Student: The target is a nucleotidyltransferase from Gammaproteobacteria: MTPSFREILETLNQHEVEYIVVGGVAAVIHGAPTTTFDLDTLVRLEKTNAERLIRALSNLEARFREHHKPIYPTVEHILAGGHLLLITRAGPLDILGFIGENQCYEDLVDTSTELQMSVGSLRVLDLDELIAEKKRMGRSRDHAAVELLEAVRRHRSSQG

The starting minibinder is: MSEKEKIQLISAILLGKSVLAFKSGKGKEAVEYAKEALKNAKYLKKNGLLDEEAKADIYSQIQMMDLITWIANPSEDVKKIMKEIKEEMKELLK

The predicted pose of the binder on its target:
């Protein structure tokens, strides 16, 4: 199996799923790469978006991780807002309805970093919020990531 | 830290610099940082330091390079060089 975060994100975009990239991949995109990580996405908890997401997940052959018999995600699973731990043909994918202190897609979308691409846009968790989230985790690996992210933030401020 | 861990940290910093260079439109600079990360991966293999944890780290570096190049959508020359770097890193994992 050859994981591809690119393939997962392209598929989500092709199905017009509304999501924000968070976690380790978000850190990478801001210039603070981490080792060994899953792709974490915060998704809009709305019925039409959940239906789009299920179609994208079906295309990716997604199922819940760590089950001997395959269990497939449903609209109801998504709308419940929990943490869905999925495995796809293109690698692991985490679906989140909330992060931090009960923050949802609508709370974070207007401050998210939007990257324009040839086939739509990619929203990434805001740098300040990502730093705050990493500080709350408190692991030594997270401290190194915070230092790199803070250096990126300082550089951004000097440009502005 | 061990020699392996120091080299891994340097490579993480290099790839972070590669990302920032891509975001500034400096694709050729971004490639040079990625080439240095490749040199580090080759050093680990040559010196018997490429254990399973180091291989997993290099695999993450390959995924990062693929993602960053896709997002930045640089010139075809830069894309080709980045692809060659990723392929050389993949060969180290065999």
């Amino acid at each position: 199996m050859t994981p591809s975060f690119r393939e997962i994100l392209e598929t989500l975009n092709q199905h017009e799923v509304e999501y924000i990239v968070v976690g380790g991949v978000a850190a990478v995109i801001h210039g603070a790469p981490t080792t060994t990580f899953d792709l974490d996405t915060l998704v809009r908890l709305e019925k039409t978006n959940a239906e789009r997401l299920i179609r994208a997940l079906s295309n990716l052959e997604a199922r819940f991780r760590e089950h001997h018999k395959p269990i497939y995600p449903t609209v109801e699973h998504i709308l419940a807002g929990g943490h869905l731990l999925l495995i796809t043909r293109a690698g692991p994918l985490d679906i989140l309805g909330f992060i931090g202190e009960n923050q949802c897609y609508e709370d974070l979308v207007d401050t998210s970093t939007e990257l324009q691409m040839s086939v739509g846009s990619l929203r990434v968790l805001d740098l300040d919020e990502l730093i705050a989230e990493k500080k709350r985790m408190g692991r030594s690996r997270d401290h190194a990531a915070v230092e790199l992210l803070e250096a990126v933030r300082r550089h951004r401020s000097s440009q502005g | 830290m061990s020699e392996k861990e120091k080299i891994q940290l340097i490579s993480a910093i290099l790839l972070g610099k590669s990302v920032l260079a891509f975001k500034s439109g400096k694709g050729k600079e971004a490639v040079e940082y990625a080439k240095e990360a490749l040199k580090n991966a080759k050093y680990l293999k040559k010196n018997g330091l490429l254990d399973e944890e180091a291989k997993a780290d290099i695999y993450s570096q390959i995924q990062m390079m693929d993602l960053i190049t896709w997002i930045a959508n640089p010139s075809e020359d830069v894309k080709k060089i980045m692809k060659e770097i990723k392929e050389e890193m993949k060969e180290l994992l065999k």

Tutor: Each effect described here is judged from a modelled interface, so structures and outcomes alike are computed, not measured.

Student: The first variant changes binder Ala56 to Leu and Ile68 to Leu. Ala56 has no stable contact, and Ile68 grazes target Val28. Does this favour or disfavour binding?

Tutor: It is predicted to do neither, so the parent stays. Leu56 rests against target Phe37 and Leu68 grazes target Ile29, apparently adding little.

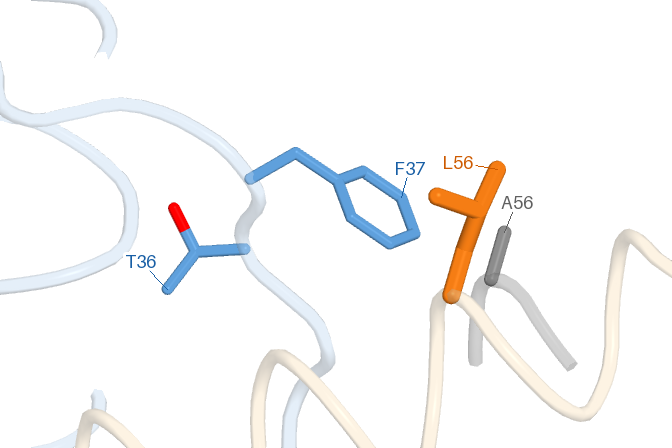
Ala56 to Leu is shown near target Thr36 and Phe37, with the old side chain gray, the new orange and target residues blue. Here and below, any dashes link polar atoms that lie close in one sampled model; some don't hold up in repeat predictions, and the text doesn't count them.

Student: Binder Gln63 hydrogen-bonds to the target's Pro3 backbone and touches its Phe5. Does Gln63 to Glu make the binder stickier?

Tutor: No, about equally sticky in the prediction. The similarly shaped glutamate touches both residues and bonds to the target's Phe5 backbone instead, probably an even trade.

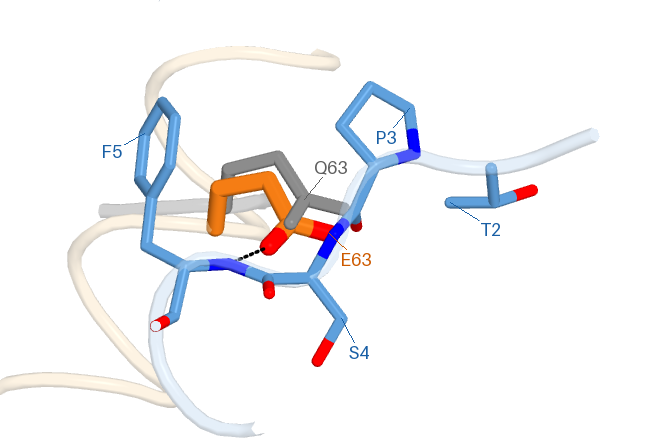
Gln63 to Glu is shown beside target Pro3, Ser4 and Phe5.

Student: Binder Asp66 brushes target Ser4 and Arg6, while Leu67 meets target Ile29. With Asp66 to Pro and Leu67 to Lys, would binding suffer?

Tutor: Yes, predicted binding suffers badly, and no reliable pose emerges. Proline may disrupt the third helix, and lysine may put charge against a hydrophobic surface; either could be responsible.

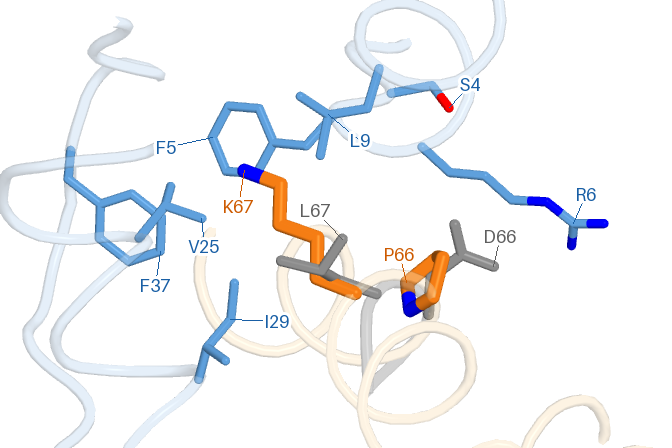
Asp66 to Pro and Leu67 to Lys are overlaid on the parent's pose near target Arg6 and Ile29.

Student: In the binder's first helix, Ile13 lacks stable contacts, Gly16 skims target Gly31 and Pro33, and Lys23 skims target Ile29 and His30. What is expected from Ile13 to Thr, Gly16 to Pro and Lys23 to Trp, plus Ile68 to Met?

Tutor: No appreciable effect is expected. Pro16 meets target Pro33, Met68 meets target Ile29, and Trp23 reaches target Leu115 while bonding to the target's Ile29 backbone. Binder Leu67 leaves target Ile29, so gains and losses may cancel.

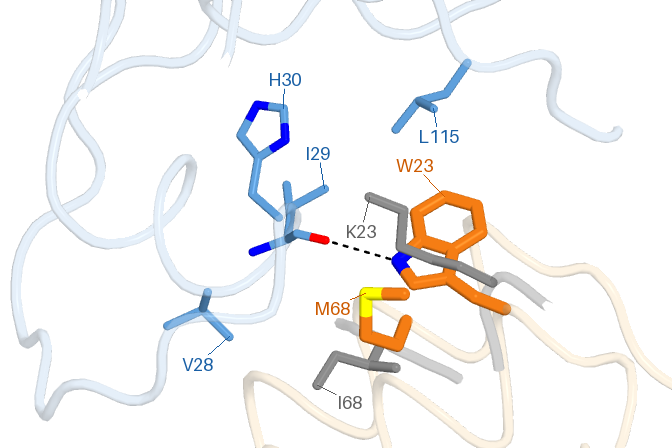
Lys23 to Trp and Ile68 to Met appear with target Ile29 and Leu115.

Student: Binder Val19 sits against target Gly31. How would you classify Gly16 to Ile, Val19 to Thr, Lys23 to Trp and Gln63 to Ile together: enhancing, neutral or detrimental?

Tutor: Detrimental to predicted affinity. The pose shifts, with Ile16 reaching target Val152 and Ile63 touching target Phe5 and Phe37. Isoleucine cannot make glutamine's side-chain hydrogen bond, which may contribute, though no substitution is isolated.

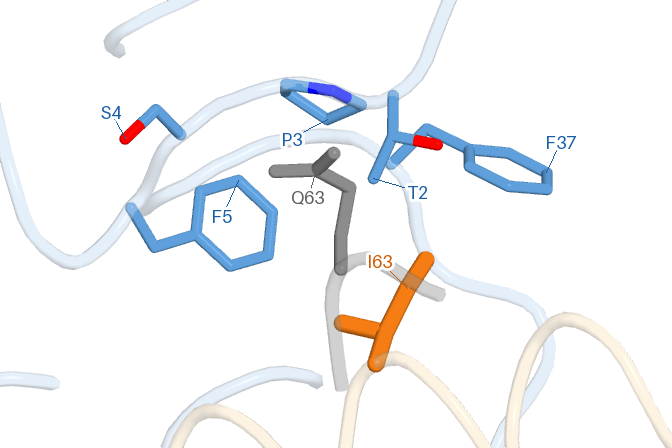
Gln63 to Ile appears with target Pro3, Phe5 and Phe37.

Student: Binder Asp57 just reaches target Thr35. True or false: Asp57 to Glu, with Leu67 to Ala beside target Ile29, would favour binding.

Tutor: False; the prediction strongly disfavours it and yields no dependable pose. Alanine probably leaves a hydrophobic gap. Both variants without a dependable pose remove Leu67, though each carries another substitution.

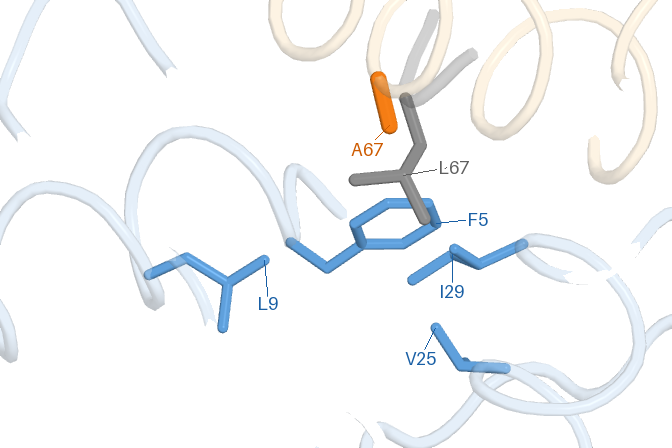
Leu67 to Ala is drawn among target Phe5, Leu9, Val25 and Ile29.

Student: Binder Leu15 grazes target Pro33, and Tyr59 lies against target Pro3. Do Ile13 to Lys, Leu15 to Glu, Tyr59 to Phe and Leu67 to Met favour or disfavour binding?

Tutor: They disfavour predicted binding. Phe59 keeps target Pro3, and Met67 touches target Phe5, Leu9, Val25 and Ile29. However, binder Trp70 loses its hydrogen bond to target Glu10, and charged Glu15 approaches the target's hydrophobic Val28, possibly outweighing the extra packing.

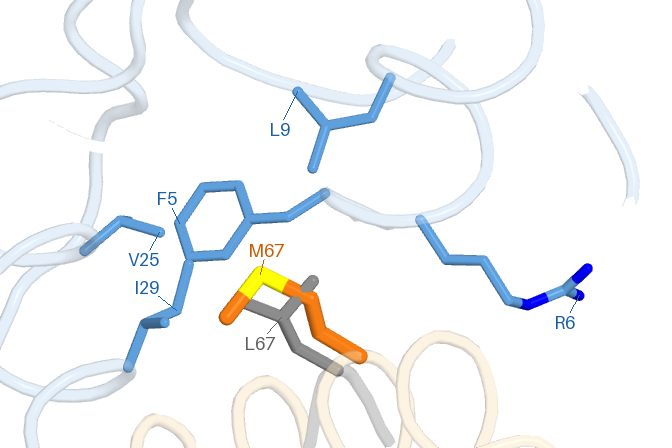
Leu67 to Met is drawn among target Phe5, Leu9, Val25 and Ile29.

Student: Binder Ile71 nestles against target Ile29 and Leu122. Do Ile13 to Leu, Val19 to Leu, Tyr59 to Trp and Ile71 to Arg make the binder stickier?

Tutor: No, less sticky as modelled. Leu19 reaches target Ile29 and Trp59 adds target Phe5, but Arg71 trades its position's former partners for target Met117. Charge may suit this greasy patch poorly, though binder Trp70 also loses its hydrogen bond again.

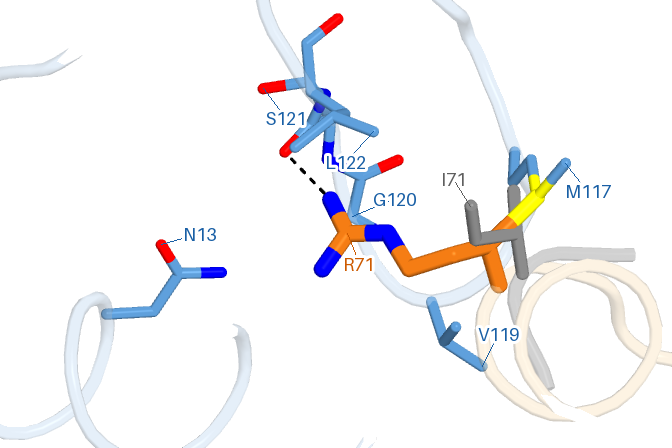
Ile71 to Arg appears near target Met117 and Leu122, with the parent overlaid on the new pose.

Student: Binder Ser60 hydrogen-bonds to the target's Thr36 backbone. Would binding suffer with Ser60 to Val?

Tutor: No, it is predicted to hold steady. Valine presses against target Thr36 and Phe37, plausibly compensating for the lost bond. The starting design remains the parent.

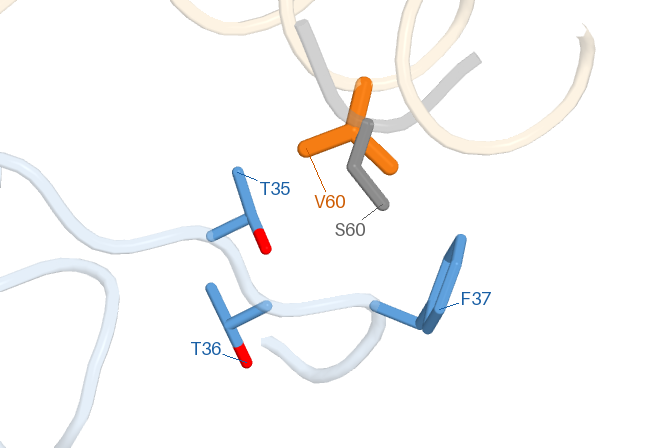
Ser60 to Val is shown beside target Thr35, Thr36 and Phe37.

Student: Binder Thr69 makes no lasting target contact. What is the expected effect of Thr69 to Glu?

Tutor: It is expected to enhance binding, and this variant becomes the parent. Glu69 makes no lasting contact either. Binder Val19 gains target Ile29, but the contacts do not really explain the improvement.

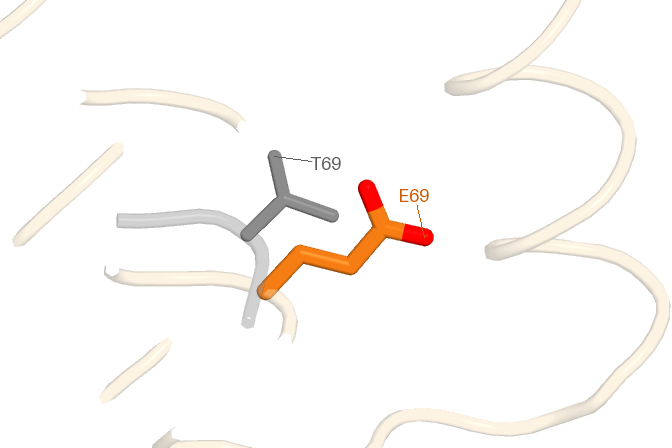
Thr69 to Glu is shown with no target residue near enough to draw.

Student: In this parent, Ile13 brushes target Pro33, and Met64 sits among target Phe5, Val25 and Val28. How would you classify Ile13 to Leu with Met64 to Asp?

Tutor: Strongly detrimental in the prediction. Leu13 finds target Leu148, but Asp64 retains only target Val28, and binder Val19, Leu20 and Ile71 lose contacts. A short, charged side chain in a hydrophobic pocket is the likelier cause.

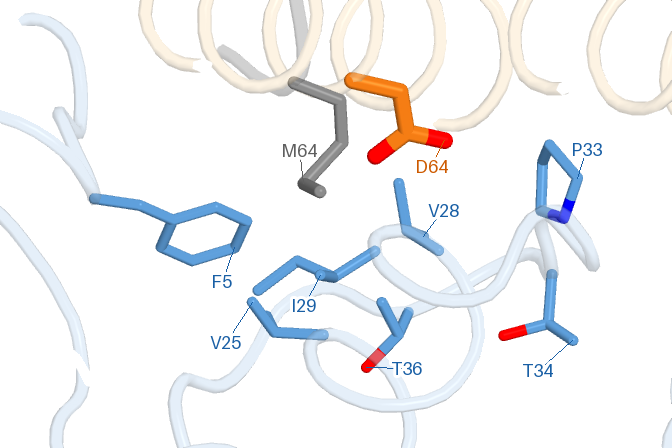
Met64 to Asp is drawn among target Phe5, Val25 and Val28.

Student: Binder Val19 touches target Ile29, and Gln63 now bonds to the backbone of target Ser4 and Phe5. True or false: Val19 to Leu with Gln63 to Glu would favour binding.

Tutor: False; it is predicted to disfavour binding. Both positions keep those contacts, but binder Lys23 and Leu67 lose their hold on target Ile29. Since Glu63 alone is neutral in the earlier parent, the larger Leu19 may be displacing its neighbours.

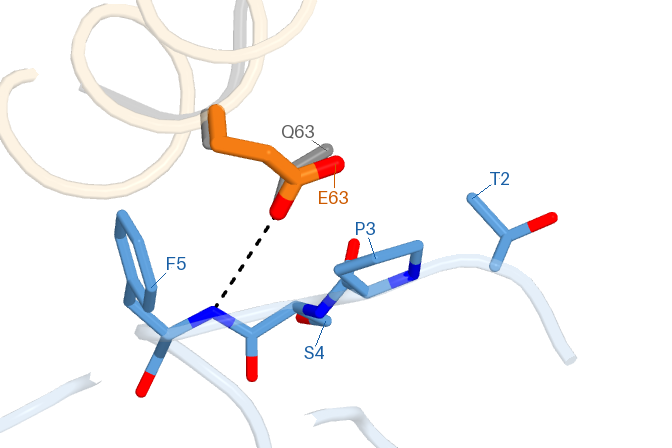
Gln63 to Glu appears with target Pro3, Ser4 and Phe5.

Student: Binder Tyr59 touches target Pro3 and bonds to its backbone, while Gln61 has no stable partner. Do Tyr59 to Gln and Gln61 to His favour or disfavour binding?

Tutor: They favour predicted binding, and both join Glu69 in the parent. Gln59 still touches target Pro3, His61 grazes target Thr35, and binder Leu15 gains target Val28. The helices may settle more comfortably, but neither substitution can be credited alone.

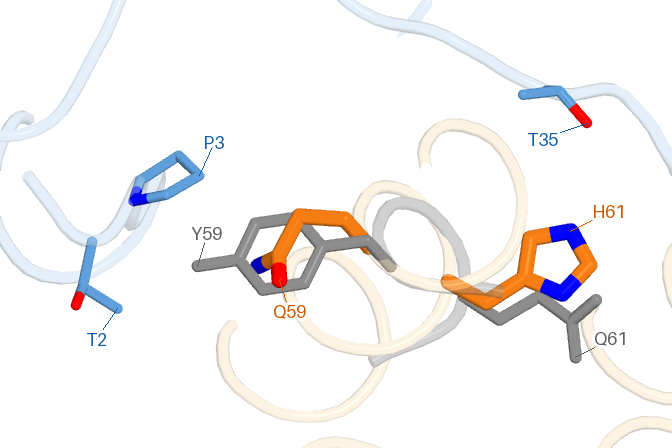
Tyr59 to Gln and Gln61 to His appear with target Thr2, Pro3 and Thr35.

Student: Does Gln59 to Lys, at that contact with target Pro3, make the binder stickier?

Tutor: No, about equally sticky as computed, so Gln59 stays. Lys59 has no stable contact, and binder Ser60 loses its backbone bond while Met64 gains target Phe37. The contact at binder position 59 seems dispensable.

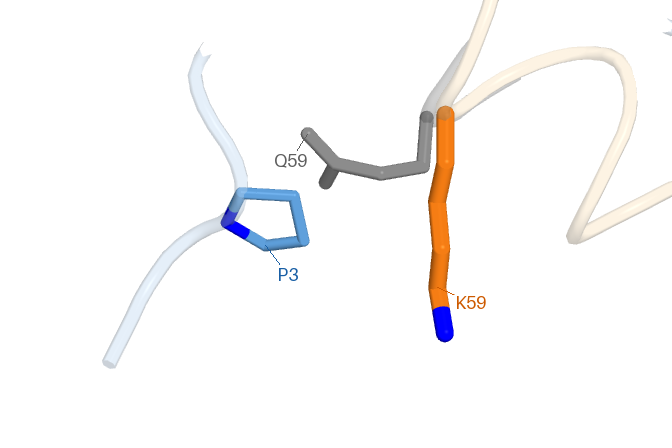
Gln59 to Lys is shown beside target Pro3.

Student: Binder Asp57 now hydrogen-bonds to target Thr35, and Met64 contacts target Phe5, Val25, Val28 and Thr36. Would binding suffer with Asp57 to Gln and Met64 to Trp?

Tutor: Yes, predicted binding suffers greatly. Trp64 keeps those partners, adds target Pro33 and bonds to the target's Thr34 backbone. Yet Gln57 loses the hydrogen bond, and binder Leu15, Val19 and Gln59 lose contacts. The bulky ring may wedge the surfaces apart.

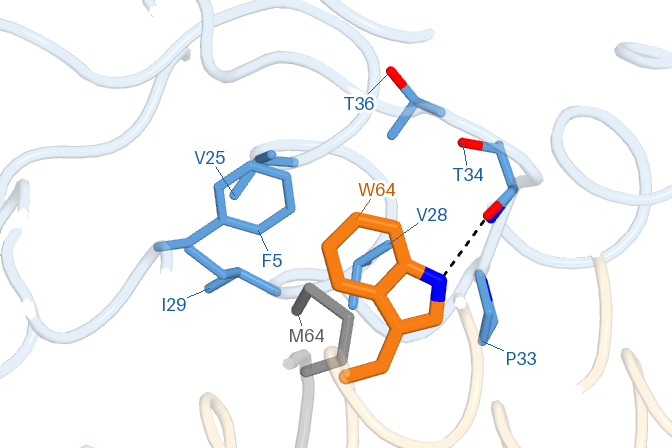
Met64 to Trp is drawn among target Phe5, Val28, Pro33 and Thr34.

Student: Binder Trp70 spans target Arg6, Leu9, Glu10 and Met117. What is expected from Trp70 to Ile?

Tutor: It is expected to diminish binding sharply. Isoleucine keeps only target Arg6 and Met117, and binder Asp66 loses target Arg6. This lone substitution suggests that the broad ring covers a surface a smaller hydrophobic group cannot.

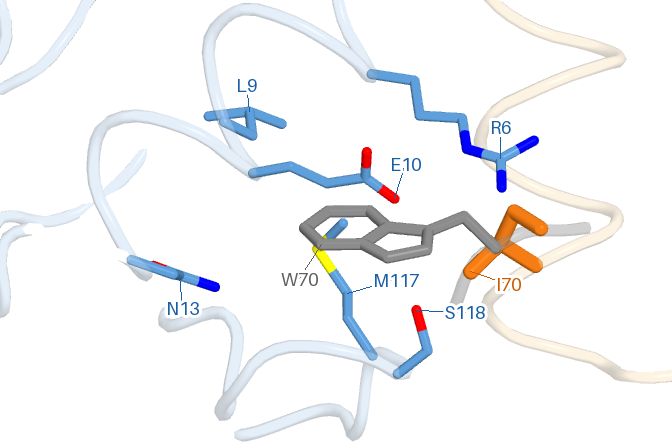
Trp70 to Ile appears with target Arg6, Leu9, Glu10 and Met117.

Student: Binder Gly16 skims target Gly31 and Asp57 bonds to target Thr35, while binder Ile68 and Lys86 lack stable contacts. How would you classify Gly16 to Ala, Asp57 to Glu, Ile68 to Met and Lys86 to Met?

Tutor: Enhancing for predicted affinity, and all four are kept. Ala16 meets target Pro33, Glu57 both bonds to and lies against target Thr35, Met68 grazes target Ile29, and Met86 has no stable partner. Alanine may steady the helix and glutamate may reach better, but their contributions are not separated.

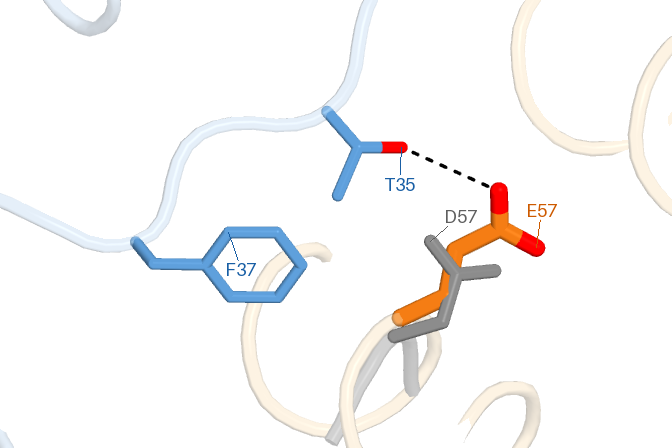
Asp57 to Glu is shown beside target Thr35 and Phe37.

Student: Which design is best overall?

Tutor: This last variant, whose interface is confidently modelled and whose predicted binding is far better than the starting design's: MSEKEKIQLISAILLAKSVLAFKSGKGKEAVEYAKEALKNAKYLKKNGLLDEEAKAEIQSHIQMMDLMEWIANPSEDVKKIMKEIMEEMKELLK

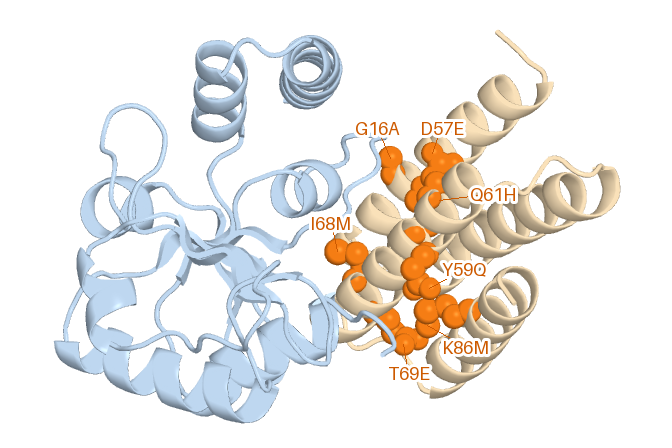
The final complex shows the target in pale blue and the binder in pale orange, with substituted side chains as orange spheres.

Student: What does this target want from a binder?

Tutor: The predictions favour a hydrophobic face on the binder's third helix. The clearest evidence is for a broad aromatic, Trp70, across target Arg6, Leu9, Glu10 and Met117. Combined substitutions also point to flexible Met64 against target Phe5, Val25 and Val28, Leu67 by target Leu9, and Ile71 by target Leu115 and Leu122.

Around that core, they favour compact Ala16 and Val19 on the binder's first helix, and hydrogen-bonding side chains at binder positions 57 and 63, facing target Thr35 and the backbone of target Ser4 and Phe5. Binder Glu69 helps for unclear reasons, while positions 59 and 60 tolerate some variation.

They argue against charging or shrinking the core residues, and probably against proline in the third helix or extra bulk at binder positions 19 and 64. Added contacts alone do not ensure better predicted binding.